# A nanobody against a bacteriocin-protection protein

The nanobody covers an arginine-rich face of a bacteriocin-protection protein from a Gemmatimonadota bacterium, made up of helices, strands and an adjoining loop. All structures and binding effects here are computed, and none has been measured.

Target sequence: MSGLPEAPRGRTGSSASDGPPPSAGLHFFPTATHLRTWYEENHDRFDELWVGYYKKGTGLPTVSIAESIDQALCFGWIDGLKRSVDDKSYKVRFTPRRRRSRWSERNLKRMELLIEAGQVAEAGLAAYPGPEALKEVAGRPPRPRACRLGG

Starting nanobody: QVQLQESGGGLVAAGGSLRLSCAASGNTSNIYLMGWYRQAPGKERELVASIDPDGITDYADSVKGRFTISRDNAKNTVYLAMASLKPEDTAVYYCAASLGSGDYYDDDPELYVDYWGQGTQVTVSS

Computed backbone of the complex, before any changes:
Amino acid sequence: MSGLPEAPRGRTGSSASDGPPPSAGLHFFPTATHLRTWYEENHDRFDELWVGYYKKGTGLPTVSIAESIDQALCFGWIDGLKRSVDDKSYKVRFTPRRRRSRWSERNLKRMELLIEAGQVAEAGLAAYPGPEALKEVAGRPPRPRACRLGG
Amino acid sequence: QVQLQESGGGLVAAGGSLRLSCAASGNTSNIYLMGWYRQAPGKERELVASIDPDGITDYADSVKGRFTISRDNAKNTVYLAMASLKPEDTAVYYCAASLGSGDYYDDDPELYVDYWGQGTQVTVSS
């Protein structure tokens, strides 16, 4: 029972707190549509969502990382840290994009495709730097602070 | 856990061509990006090209028009076709795989690549 997202809306859903928006915590989504519904209701109410993924051998339904990246782009969010949850699942942190995020050439191209398909919400359009950004992006080297593998 | 195995490096004359291959094995189902980085002696490792599961690519400006990245999702294999090679392309080339999109913040940079190959030497002679 307690695996569901918090109720997306109370009677005061239009009110903002003075503090930072809360984390939504860890949620598993069976499909991209379930994840999109979460963003539609919650993208401006939380500063963090951990999306859970079941490993392929489990047979459990789960949104893919590729679908999750697309939905995040549609609502102006970005993927980040990756963590193990247990032997059958892992999670990825998603947060709203800050204006100073670095867009890869690949994600700029992908965003253009999503816009053309009519899939990008107003929040995603507001975060998108526009088609001219492709001319400014070059292949960037990695910025490792340490050459360590995560585990 | 993922292992990356490169092949195809070697010595080639300027203007020549090479094709690098990299096969991923192990728990590959969650790999989002595959790509190639390179490191010349005394220089930082730099992105050469990357490709997502739908074939959308990202290239360093220095290789655009000369290098082509491609991906076979069924074989979990990424390829780098290198043409019109120059001495400046001399480097160790590393296969790379990532579970994420590769976007980041300069003031909060994360290690973007989750898995590296051992590298393959490409040497372009004049």

Residues are numbered sequentially along each chain, without an antibody numbering scheme. Each mutant edits the binder and is compared with the incumbent, the best design so far.

## Target Arg102, Arg110 and their neighbours

The first mutant combines D54E and Y104L. In CDR2, Asp54 forms a salt bridge with target Arg110; in CDR3, Tyr104 lies against target Arg102, their backbones hydrogen-bonded. According to the structural model, the edits decrease binding. Glu54 keeps the bridge, but Leu104 moves to target Ile78 and Gly80, and the repositioned binder loses polar contacts with target Arg98, a possible cause.

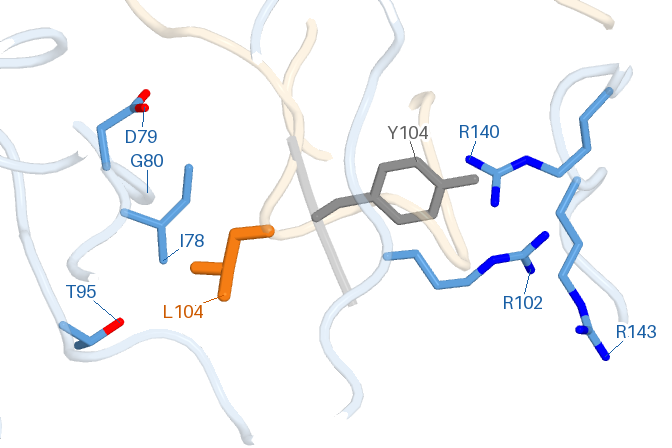
Y104L near target Ile78, Gly80 and Arg102, with the old side chain gray, the new one orange and target residues blue. Only one of the repeated predictions is pictured each time, with dashes for its possible hydrogen bonds; a bond that most other predictions lack is treated as absent in the text.

D103Y comes with L111I. Binder Asp103 pairs with target Arg97 and hydrogen-bonds to target Ser104 and Asn107, while Leu111 only grazes the target. Against the incumbent, predicted binding is inferior. The binder shifts, Tyr103 merely brushes target Asp79 to Leu81, and Ile111 has no lasting contact. A bulky, neutral ring probably cannot replace the carboxylate's polar network.

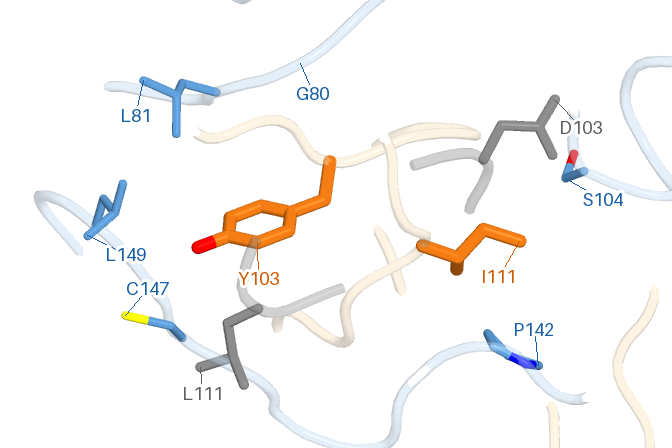
D103Y and L111I near target Gly80, Leu81 and Ser104, with the old binder overlaid on the new pose.

Y32D, L99I, D103Y and Y105I alter Asp103 along with binder residues resting on target Ile65, Ala66 and Ile69 (Tyr32), Lys82 (Leu99), and Ile78, Arg98 and Ser101 (Tyr105). They leave the modelled hold far looser. No reliable placement emerges, though charge facing a hydrophobic patch could plausibly add to the loss of Asp103.

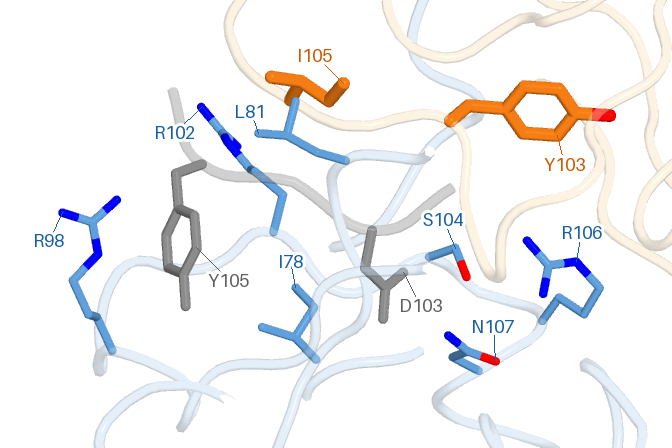
D103Y and Y105I overlaid on the earlier pose, near target Ile78, Arg98 and Asn107.

D52N neutralizes a binder aspartate that touches target Arg106 and pairs with Arg110, while Y104H changes the ring beside target Arg102. Predicted binding is greatly impaired. The binder's position is uncertain; losing the salt bridge may matter, but the edits cannot be separated.

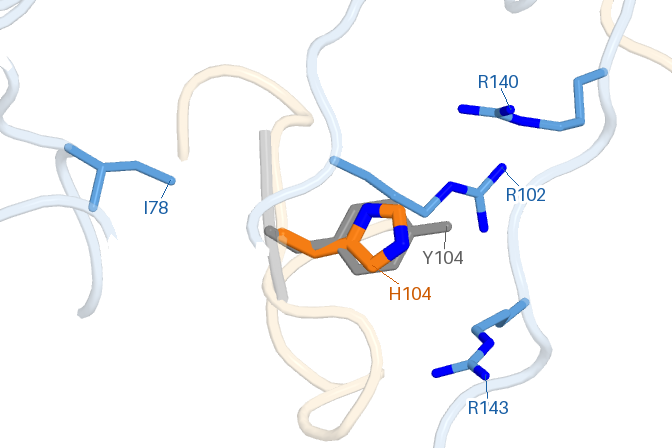
Y104H near target Ile78 and Arg102.

## CDR3 and the target's basic loop

D103W, D106W, D107E and P109K change the binder's salt-bridge partners for target Arg97, Arg102 and Arg98, plus a proline grazing target Arg143 and Arg145. The model predicts a large decrease in binding. It finds no dependable pose, perhaps because acids are removed and a lysine added opposite a positive surface.

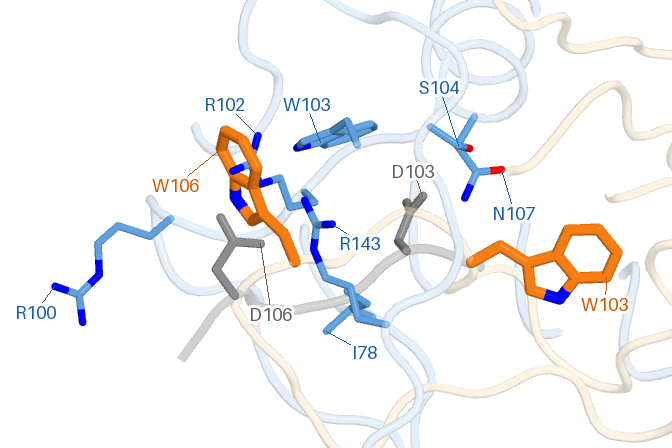
D103W and D106W overlaid on the earlier pose, near target Arg102, Trp103 and Asn107.

L33V, L99R, D103G and Y104S replace Asp103 and the binder side chains lying against target Arg106, Lys82 and Arg102. Predicted binding is far inferior to the incumbent's. With no trustworthy complex, the reasons are conjecture: three side chains shrink, and the new arginine could repel target Lys82.

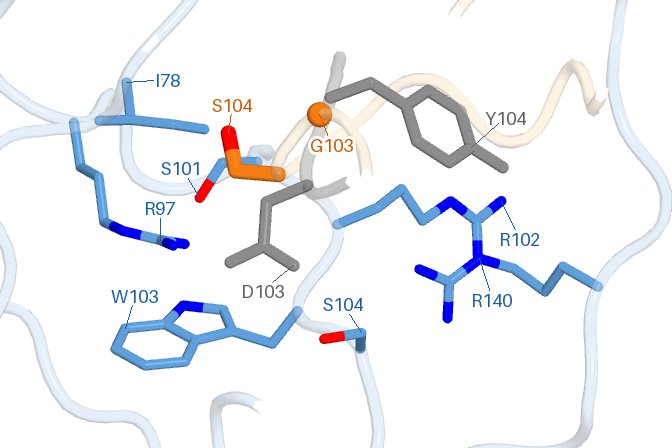
D103G and Y104S overlaid on the earlier pose, near target Arg97, Arg102 and Ser104.

S101F accompanies Y104K. Binder Ser101 touches target Ile69 and hydrogen-bonds to Asp79 and Arg106; Tyr104 flanks target Arg102. The computed hold becomes much looser, and the pose is unresolved. Phenylalanine may crowd the serine's site, and lysine brings like charge toward the arginine.

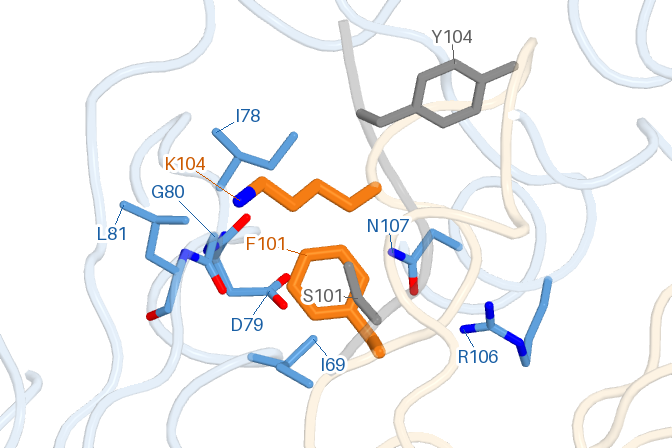
S101F and Y104K overlaid on the earlier pose, near target Ile69, Asp79 and Arg106.

Y32H and Y104R replace the binder tyrosines on the target's Ile69 patch and Arg102. Binding is predicted to be severely impaired. No convincing arrangement results; reduced hydrophobic contact and charge repulsion are both possible reasons.

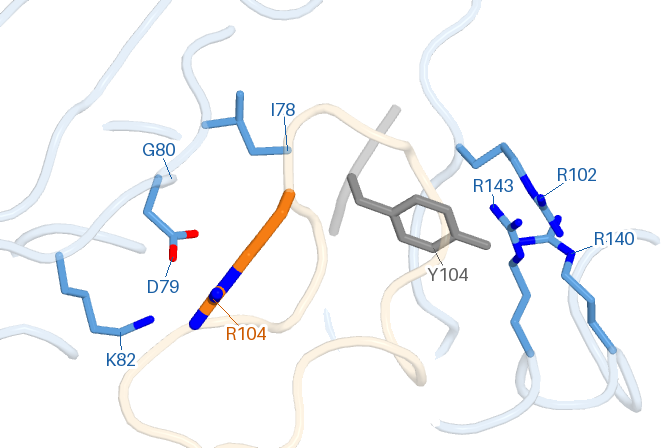
Y104R near target Ile78, Arg102 and Arg143.

## Target Arg106 and Arg98

S50G removes a CDR2 side chain at the edge of target Arg106, while D103Y replaces the partner of target Arg97. In the model, binding decreases sharply and the binder has no settled position. Every mutant lacking Asp103 falls behind, suggesting that it is an anchor, although it is never edited alone.

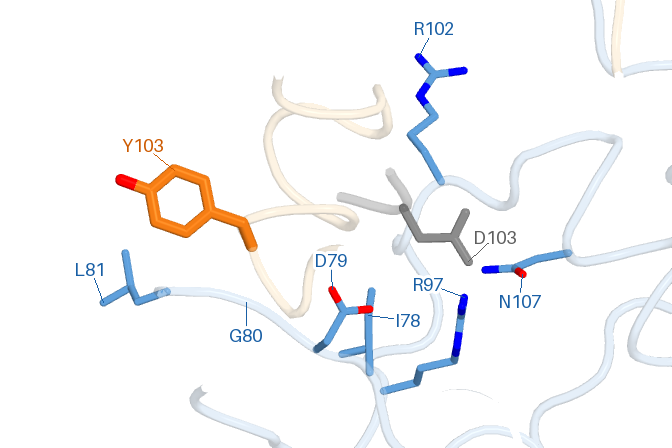
D103Y overlaid on the earlier pose, near target Ile78, Arg97 and Asn107.

S50D changes that same serine near target Arg106, and Y104L the tyrosine against target Arg102. Predicted binding is superior, and this mutant becomes the incumbent. Asp50 forms a salt bridge with Arg106, while Leu104 only skims target Ile78 to Gly80. The binder shifts, giving up its Asp106 bridge to target Arg102. Since Y104L also appears in the weaker-ranked first mutant, the new charge pair is the likelier source of the gain.

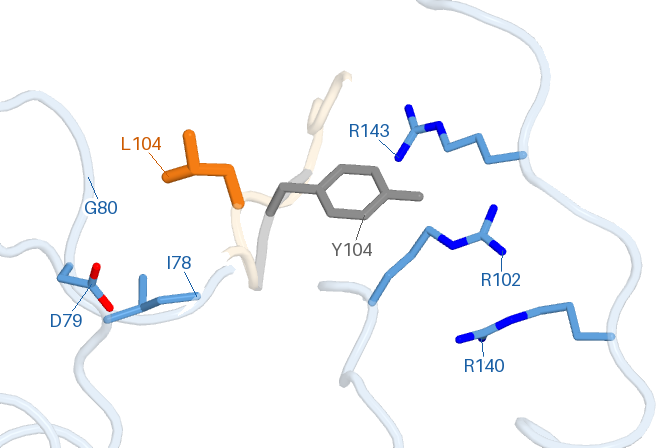
Y104L near target Ile78, Asp79, Gly80 and Arg102.

D58S, L99I, Y105D and E110D follow. Binder Asp58 sits near the like-charged target Glu105, and Leu99 rests on target Lys82. Tyr105 now only brushes target Arg98 and Arg143, as Glu110 does Arg145 and Arg148. The edits leave the predicted hold tighter, and all four are carried forward.

Ser58 hydrogen-bonds to the backbone of target Arg106, Ile99 stays on Lys82, and Asp110 has no persistent contact. As the binder resettles, its Asp105 and Asp107 both pair with target Arg98, and its Tyr59 backbone bonds to target Glu105. Relieved repulsion and better charge pairing probably contribute, though no edit is isolated.

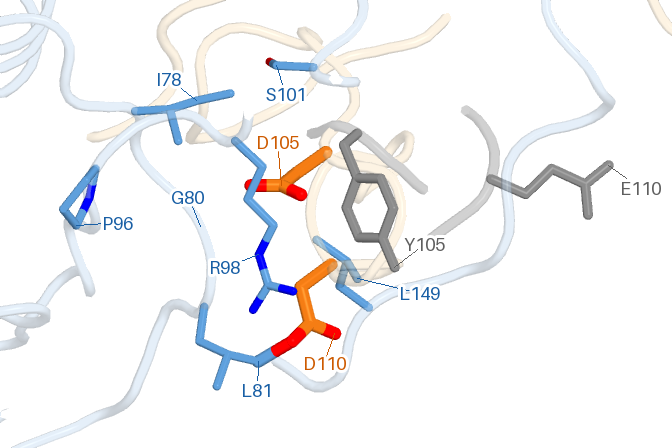
Y105D and E110D near target Leu81, Pro96 and Arg98.

## The surface from Ile69 to Lys82

I51V, D52E, S101G and L111Y alter binder residues that respectively graze target Arg106, pair with Arg110, hydrogen-bond to Asp79 and rest on Gly80. Modelled binding is heavily impaired, and no credible pose remains. Losing the serine hydroxyl or lengthening the acid might disturb closely fitted contacts.

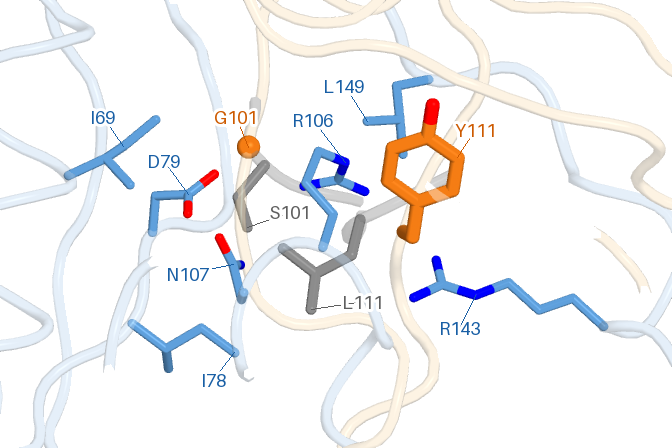
S101G and L111Y overlaid on the earlier pose, near target Ile69, Asp79 and Arg106.

S58N, S98E, D107S and V113L come together. Binder Ser58 bonds to target Arg106, Ser98 grazes target Lys82, Asp107 pairs with target Arg98, and Val113 has no steady partner. According to the model, binding decreases greatly. Glu98 gains salt bridges to target Lys82 and Arg145, which Leu113 also touches. These apparently fail to offset the lost bonds at binder positions 58, 59 and 107.

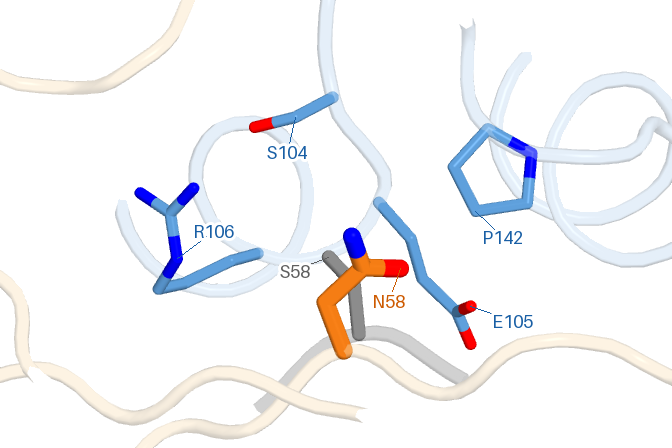
S58N near target Glu105, Arg106 and Pro142.

The next mutant carries Y32M, L104Q, D106E and D114E. Binder Tyr32 covers target Ala66 and Ile69, Leu104 now lies against target Arg102, Asp106 is free, and Asp114 pairs with target Lys82. Predicted binding is far inferior to the incumbent's. Met32 keeps its partners, Gln104 keeps the backbone bond to Arg102, and Glu106 reaches target Arg100. Glu114 loses the salt bridge, but the contacts hardly explain so large a drop.

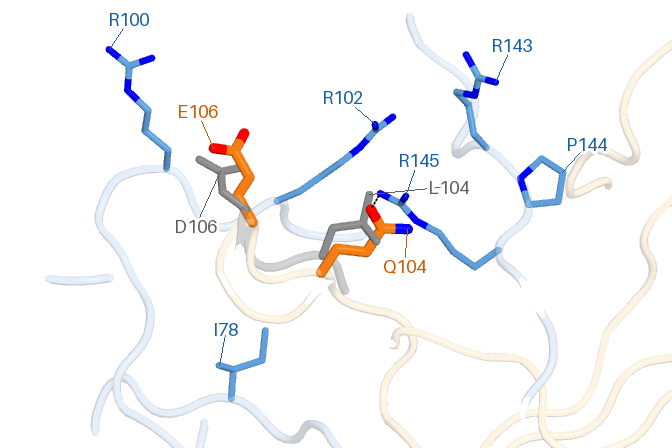
L104Q and D106E near target Arg100, Arg102 and Arg143.

Y32W, T57H, S101R and D110V change the binder's ring on target Ile69, a residue whose backbone bonds to target Lys109, the serine on target Asp79, and an unengaged acid. The expected hold is far looser. The model cannot place the binder reliably; larger side chains may crowd the region around Ile69.

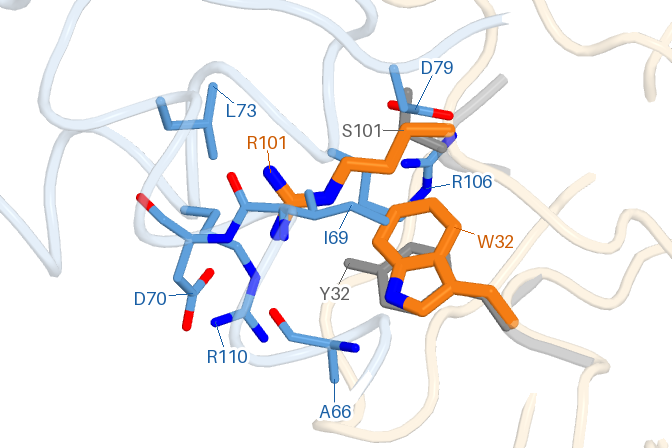
S101R and Y32W overlaid on the earlier pose, near target Ala66, Ile69 and Asp79.

## What the target wants

The best design carries S50D, D58S, L99I, Y104L, Y105D and E110D. It has a confidently modelled interface and is predicted to bind far better than the start.

Final nanobody: QVQLQESGGGLVAAGGSLRLSCAASGNTSNIYLMGWYRQAPGKERELVADIDPDGITSYADSVKGRFTISRDNAKNTVYLAMASLKPEDTAVYYCAASIGSGDLDDDDPDLYVDYWGQGTQVTVSS

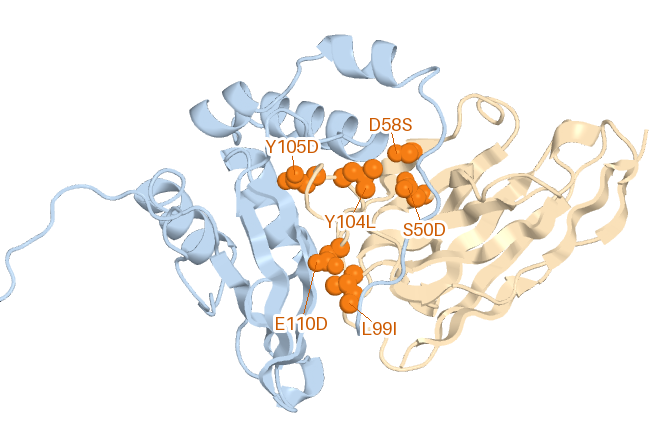
The whole final complex, with the target pale blue, the binder pale orange and side chains differing from the start as orange spheres.

The predictions favor short acids aimed at specific target bases. In CDR2, Asp50 meets Arg106, and Asp52 and Asp54 meet Arg110. In CDR3, Asp103 joins Arg97, Ser104 and Asn107, Asp105 and Asp107 share Arg98, and Asp114 meets Lys82. Target Glu105 is different: it pairs with binder Lys64 and seems to prefer a small, neutral neighbour at binder position 58.

The favored designs also keep a small hydroxyl at binder position 101 for target Asp79. Binder Tyr32 covers target Ala66 and Ile69, while aliphatic residues at binder positions 33, 56, 99 and 104 lie along the target's arginine and lysine side chains.

Because edits always come in groups, the cautions are inferences. The predictions argue against replacing binder Asp103, Ser101 or Tyr32, adding positive charge to CDR3, or assuming that glutamate can stand in for a well-placed aspartate.